# Mutating a minibinder against a Pseudonocardia DUF222 protein

The target was a DUF222 domain-containing protein from Pseudonocardia.

Target sequence: MYLSTEQARALELLDGRDARVDQLRAPVARQLHDRGLIDADGAVTAAGAVVVEVIYAQRFADGVAEMKARIRHHRLGRPGG

Starting binder sequence: SGRVIRNFADLEQHLDDALRAIRAARSAEERVALLERFLRELYEARPGLTDPEREMADEIIEQFEEQLRRERRVAQ

Modelled complex:
Amino acid sequence: MYLSTEQARALELLDGRDARVDQLRAPVARQLHDRGLIDADGAVTAAGAVVVEVIYAQRFADGVAEMKARIRHHRLGRPGG
Amino acid sequence: SGRVIRNFADLEQHLDDALRAIRAARSAEERVALLERFLRELYEARPGLTDPEREMADEIIEQFEEQLRRERRVAQ
């Protein structure tokens, strides 16, 4: 299942309780619901939870890559960074 | 349990080890346990690091703690 960047971010925010469904743009909330990723109340479904795990894995990998790039910057002879 | 993080190279290896372990894990419960261990190792290393290394370790801690909160929600 392919989600837009906005849909994926919205689903992550709903799962993390960093947003409520009424704070989303209506088309985004509708698309998440139509795809079975949230229910009518905006709660993440079982299918949504599987997609959230994929999103979290990507977020972690991205964070690791960013931190490694900053470490390499320190190691490659740029004092302070 | 015997690994010591002493410098930037060890911090980079720690990040590599963490990503590899998290990708190999089979459940959110396993990822929680791994993140808790990796965080403990970072906290234990902090006193022996230089100021720039400690600053980096603290940023890694913040990112790992955010991921830990996410994984705990999935595990529940």

Every structure and binding outcome described here was predicted computationally, not measured.

## p.Gln63Met/p.Gln67Tyr

The predicted effect of p.Gln63Met/p.Gln67Tyr, in binder helix 3, was positive. Met63 stayed against target Gly63 and exchanged target Met67 for Val64. Tyr67 kept the contact with target Phe60, packed against target Tyr56 instead of bonding to its backbone, and hydrogen-bonded to target Glu53. Nearby, binder Glu66 gained a salt bridge to target Arg59.

Less polar side chains plausibly suited this hydrophobic stretch, although neither mutation was tested alone. This mutant became the parent sequence.

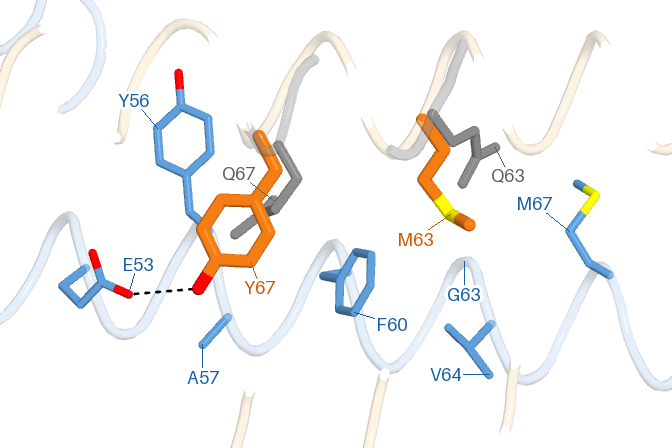
The p.Gln63Met/p.Gln67Tyr sites near target Glu53, Tyr56, Phe60 and Val64, with old side chains gray, new ones orange and target residues blue. The close-ups each come from a single predicted structure, whose polar contacts are dashed; the description keeps to bonds found in a majority of the models.

## p.Phe8Trp

In helix 1, p.Phe8Trp had a neutral predicted effect. Tryptophan lay against target Ile71, His74 and Arg75 just as phenylalanine had, so the larger ring found no new partner. The parent sequence was kept.

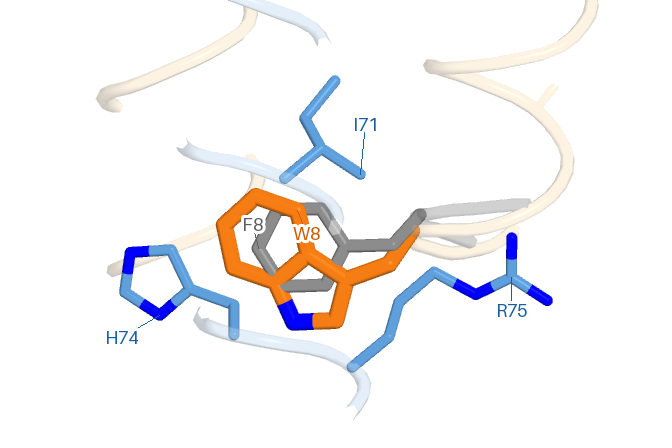
The p.Phe8Trp site with target Ile71, His74 and Arg75.

## p.Glu12Asp

Shortening a helix 1 acid through p.Glu12Asp was also predicted to be neutral. Packing against target Lys68 and Ile71 persisted, while salt bridges to target Arg72 and Arg75 gave way to pairing with Lys68, perhaps an even exchange. The mutation was not retained.

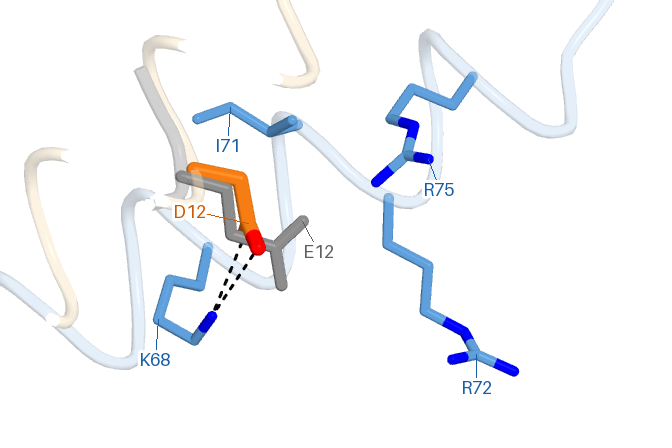
The p.Glu12Asp site among target Lys68, Ile71, Arg72 and Arg75.

## p.Arg70Lys

For p.Arg70Lys, in helix 3, the predicted effect was strongly negative. Arginine had formed salt bridges with target Asp15 and Glu53, bonded to the target's Ala49 backbone, and rested against its Val52, Glu53 and Tyr56. Lysine kept only Tyr56, paired with target Glu12 and approached the like charge of target Arg59. Its shorter reach and smaller charged group probably could not sustain the network, and it was discarded.

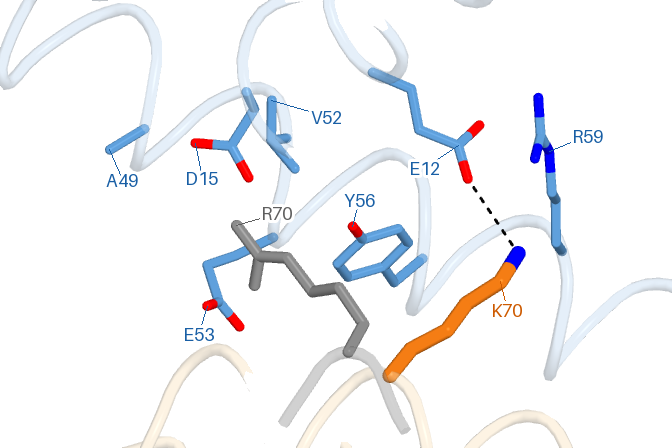
The p.Arg70Lys site with target Glu12, Asp15, Glu53, Tyr56 and Arg59.

## p.Tyr67Trp

The helix 3 mutation p.Tyr67Trp produced a large negative predicted effect and was dropped. Tryptophan still touched target Tyr56 and Phe60 but lacked the hydrogen bond to target Glu53. Binder Glu66 also lost target Arg59, and binder Arg70 lost target Ala49 and Val52, suggesting that the bulkier ring disturbed its neighbours.

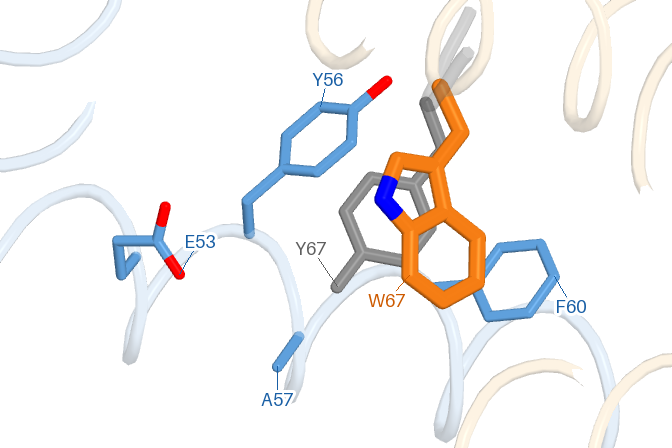
The p.Tyr67Trp site beside target Glu53, Tyr56 and Phe60.

## p.Ala18Leu/p.Ile60Phe

Together, p.Ala18Leu/p.Ile60Phe had a strongly negative predicted effect. In helix 1, Leu18 packed against target Phe60, which alanine had only grazed. In helix 3, the new phenylalanine reached target Ile71 as well as Met67. However, binder Phe8, Leu15 and Met56 lost contact with target Arg75, Val64 and Ile71, respectively. Extra bulk at either site may have displaced existing packing, and neither mutation was kept.

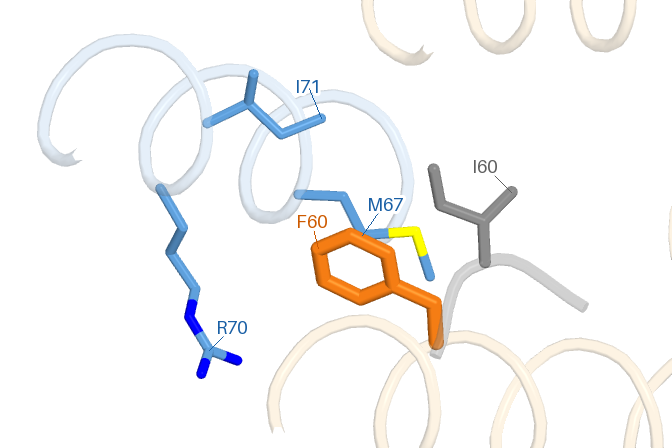
The p.Ile60Phe site with target Met67, Arg70 and Ile71.

## p.Asp16Gln/p.Phe64Met

The prediction for p.Asp16Gln/p.Phe64Met was neutral, leaving the parent sequence in place. In helix 1, Gln16 replaced a salt bridge to target Lys68 with a hydrogen bond. In helix 3, Met64 met target Phe60 as phenylalanine had. Each replacement seemed able to fill a similar role, though opposing effects could have cancelled.

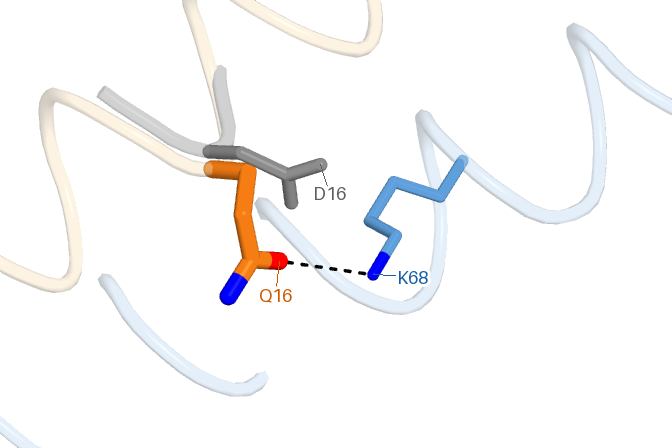
The p.Asp16Gln site next to target Lys68.

## p.Met56Trp

Enlarging a helix 3 residue with p.Met56Trp gave a neutral predicted effect. Tryptophan kept methionine's contacts with target Arg70 and Ile71 and added target Met67 and His74. The contacts did not explain why broader packing brought no benefit, and the mutant was set aside.

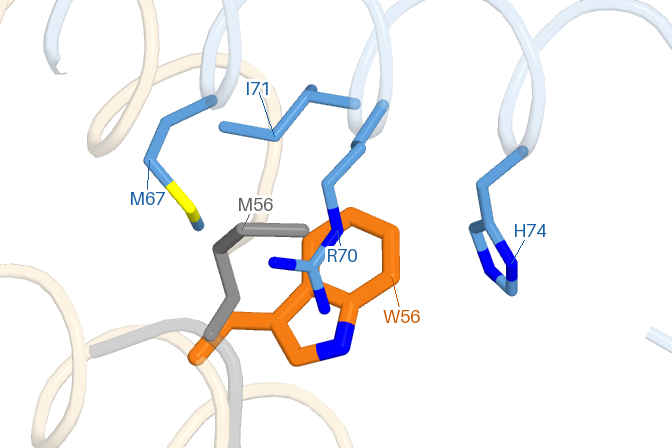
The p.Met56Trp site with target Met67, Arg70, Ile71 and His74.

## p.Glu12Tyr/p.Tyr67Trp

A strongly negative predicted effect followed from p.Glu12Tyr/p.Tyr67Trp. Binder Tyr12 traded salt bridges with target Arg72 and Arg75 for a hydrogen bond to Arg72. Binder Trp67 again lacked the bond to target Glu53, and binder Glu66 again lost target Arg59. Because p.Tyr67Trp alone had been very unfavorable, it could have accounted for this result, leaving the contribution of Tyr12 unclear. Both were discarded.

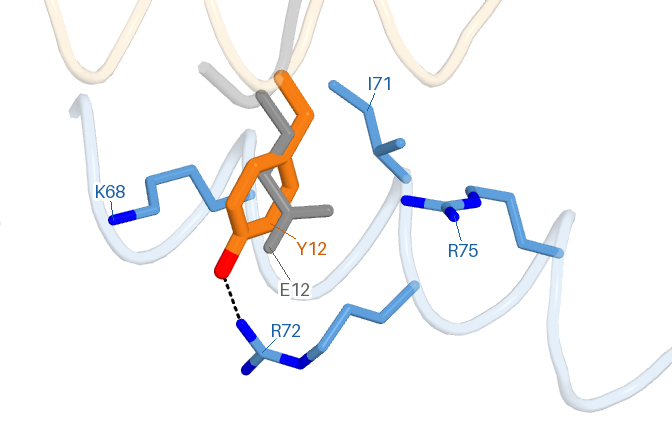
The p.Glu12Tyr site among target Lys68, Ile71, Arg72 and Arg75.

## p.Glu59Asp

With p.Glu59Asp, in helix 3, the predicted effect was neutral. The shorter acid preserved the salt bridge to target Arg70 and also touched target Met67, so either length appeared acceptable. The parent sequence stayed unchanged.

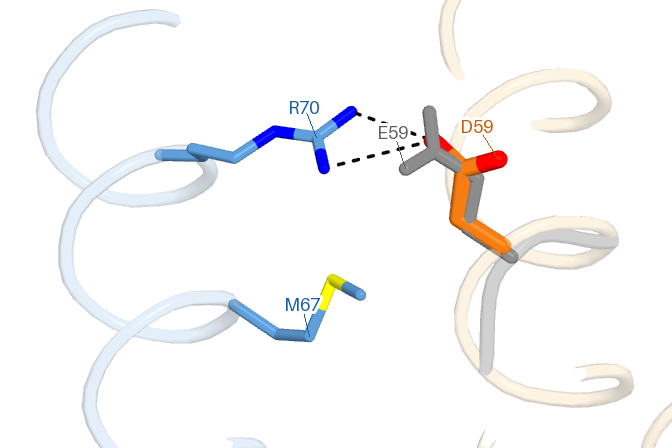
The p.Glu59Asp site near target Met67 and Arg70.

## p.Phe8Ala

Removing a helix 1 ring through p.Phe8Ala was neutral in the predictions. Alanine kept contact with target Arg75 but lost Ile71 and His74, while binder Met56 picked up target His74. Since both enlargement and truncation were tolerated, this ring probably contributed little. The mutation was not carried forward.

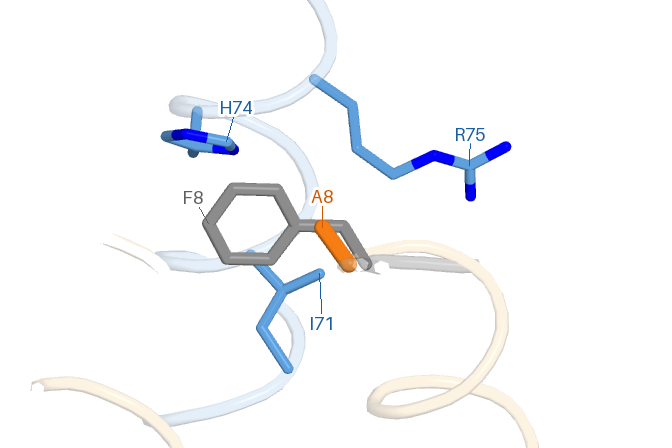
The p.Phe8Ala site with target Ile71, His74 and Arg75.

## p.Ile60Gln/p.Met63Trp

The helix 3 pair p.Ile60Gln/p.Met63Trp had a large negative predicted effect and was dropped. Gln60 still touched target Met67, while Trp63 stayed on target Gly63 and shifted from Val64 to Met67. Binder Tyr67 and Arg70 both lost their polar links to target Glu53. A polar amide on a hydrophobic surface, an oversized ring, or both may have been responsible.

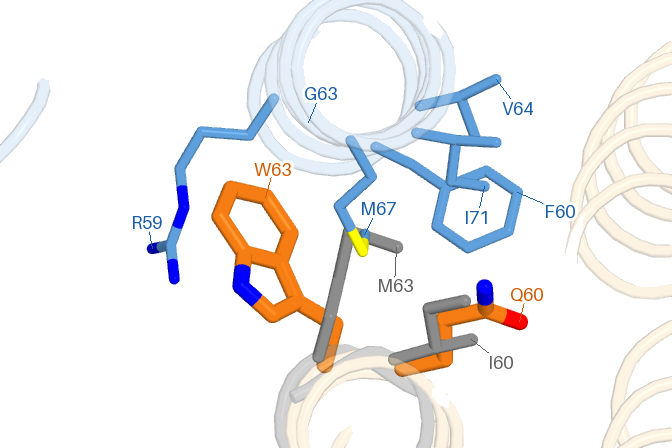
The p.Ile60Gln/p.Met63Trp sites facing target Phe60, Gly63, Val64 and Met67.

## p.Arg70Tyr

The predicted effect of p.Arg70Tyr, in helix 3, was positive. Tyrosine gave up arginine's salt bridges but retained packing against target Val52, Glu53 and Tyr56, and it hydrogen-bonded to the target's Glu53 backbone. Binder Leu35 gained packing with target Phe60, and binder Arg73 with target Asp15.

Read alongside the lysine mutant, this suggested that covering the patch mattered more than carrying a positive charge. Binder Tyr67 lost its hydrogen bond to target Glu53, so that bond was apparently dispensable here. This mutant became the parent sequence.

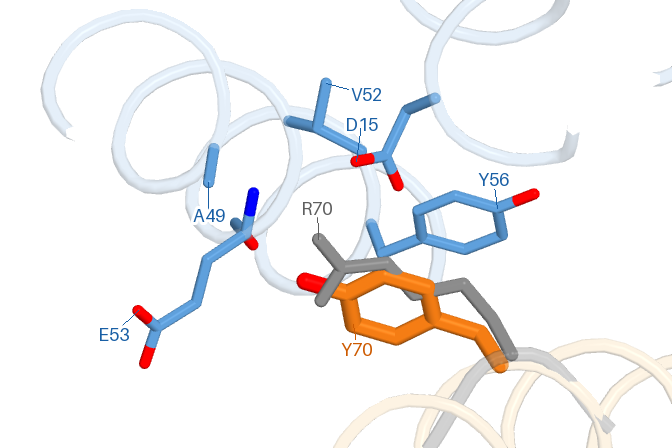
The p.Arg70Tyr site with target Asp15, Val52, Glu53 and Tyr56.

## p.Arg73Phe

Near the end of helix 3, p.Arg73Phe had a negative predicted effect. Arginine had engaged target Asp15 through packing, a salt bridge and a backbone hydrogen bond. Phenylalanine merely rested against target Asp15 and Gly16, which apparently did not compensate for the lost polar interactions. Arginine was retained.

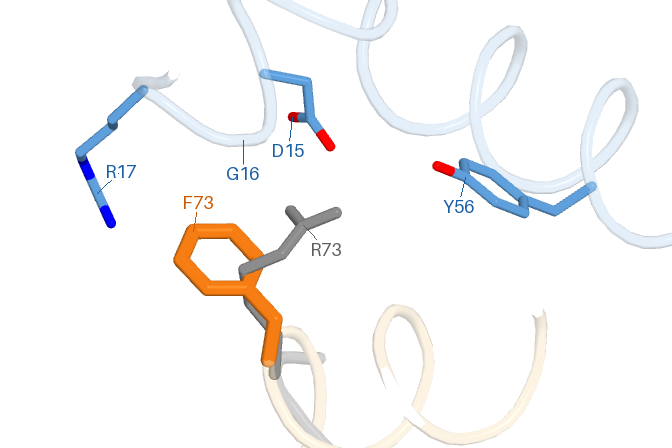
The p.Arg73Phe site beside target Asp15 and Gly16.

## p.Asp51Pro

Introducing proline early in helix 3 with p.Asp51Pro was predicted to be neutral. Neither residue made lasting contact with the target, and helices often tolerate proline in their first turn. The parent sequence stood.

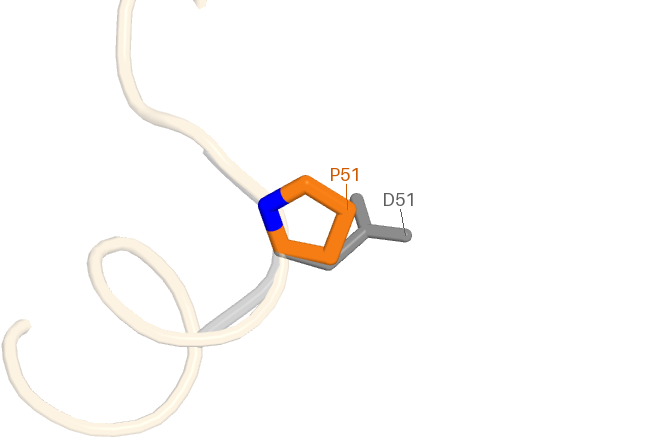
The p.Asp51Pro site, with no target residue near enough to draw.

## p.Glu59Lys

The charge reversal p.Glu59Lys, in helix 3, had a neutral predicted effect and was not adopted. A salt bridge to target Arg70 gave way to neighbouring positive charges, so the contacts alone would have suggested a penalty. Together with the aspartate mutant, this implied that the bridge contributed little.

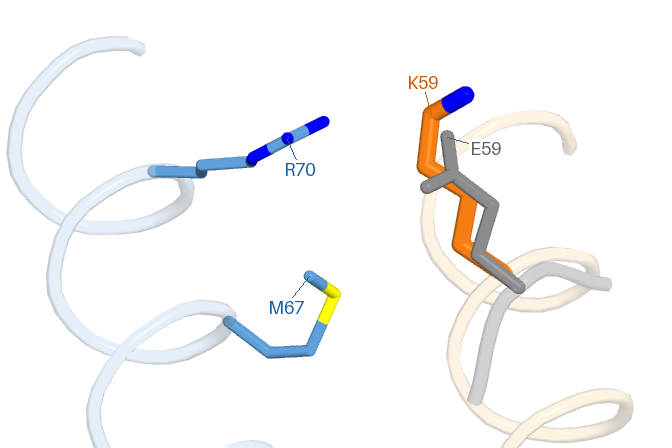
The p.Glu59Lys site near target Met67 and Arg70.

## p.Arg73Val

For p.Arg73Val, the predicted effect was negative. The short, uncharged valine lost arginine's hold on target Asp15 and found no consistent partner. As with phenylalanine, losing the polar interactions was the likely cost, and the mutant was discarded.

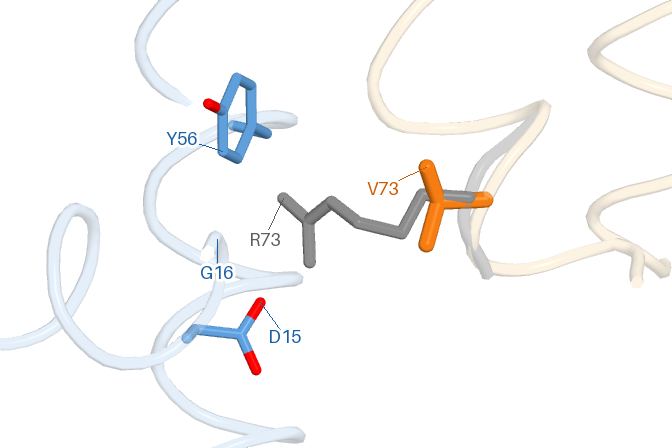
The p.Arg73Val site with target Asp15, Gly16 and Tyr56.

## The final design and what the predictions favored

The best design carried p.Gln63Met/p.Gln67Tyr/p.Arg70Tyr. Their combined predicted effect relative to the starting binder was strongly positive, and the interface was modelled with confidence.

Final binder sequence: SGRVIRNFADLEQHLDDALRAIRAARSAEERVALLERFLRELYEARPGLTDPEREMADEIIEMFEEYLRYERRVAQ

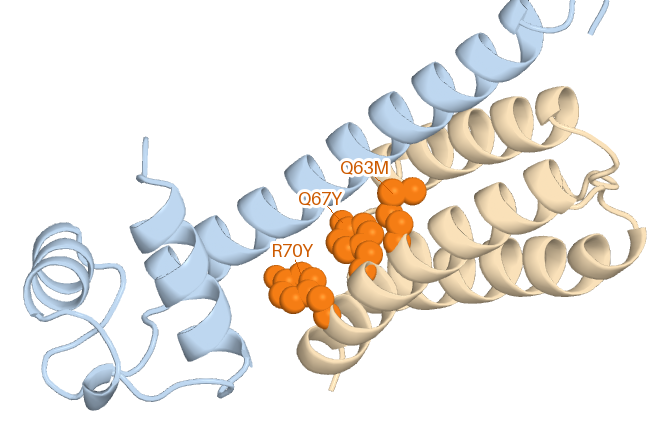
The whole final complex, with the target pale blue, the binder pale orange and side chains that differ from the start as orange spheres.

The predictions favored well-fitted hydrophobic packing along the target helix bearing Val52, Tyr56, Phe60, Val64 and Met67. The best combination placed flexible methionine at binder position 63 and tyrosines at 67 and 70, with arginine at 73 to engage target Asp15. Binder Leu15, Leu19, Ile22 and Leu35 added packing, and binder Glu66 paired with target Arg59, although none was tested by mutation. Binder positions 8, 51, 56 and 59 tolerated the replacements tried without gaining from them.

The predictions argued against tryptophan at binder position 67, lysine at 70, and phenylalanine or valine at 73. Evidence from paired mutations alone also favored keeping binder Ala18 and Ile60 and avoiding tryptophan at 63. Overall, the modelled target appeared to reward side chains that fitted alongside their neighbours more than those that simply added bulk.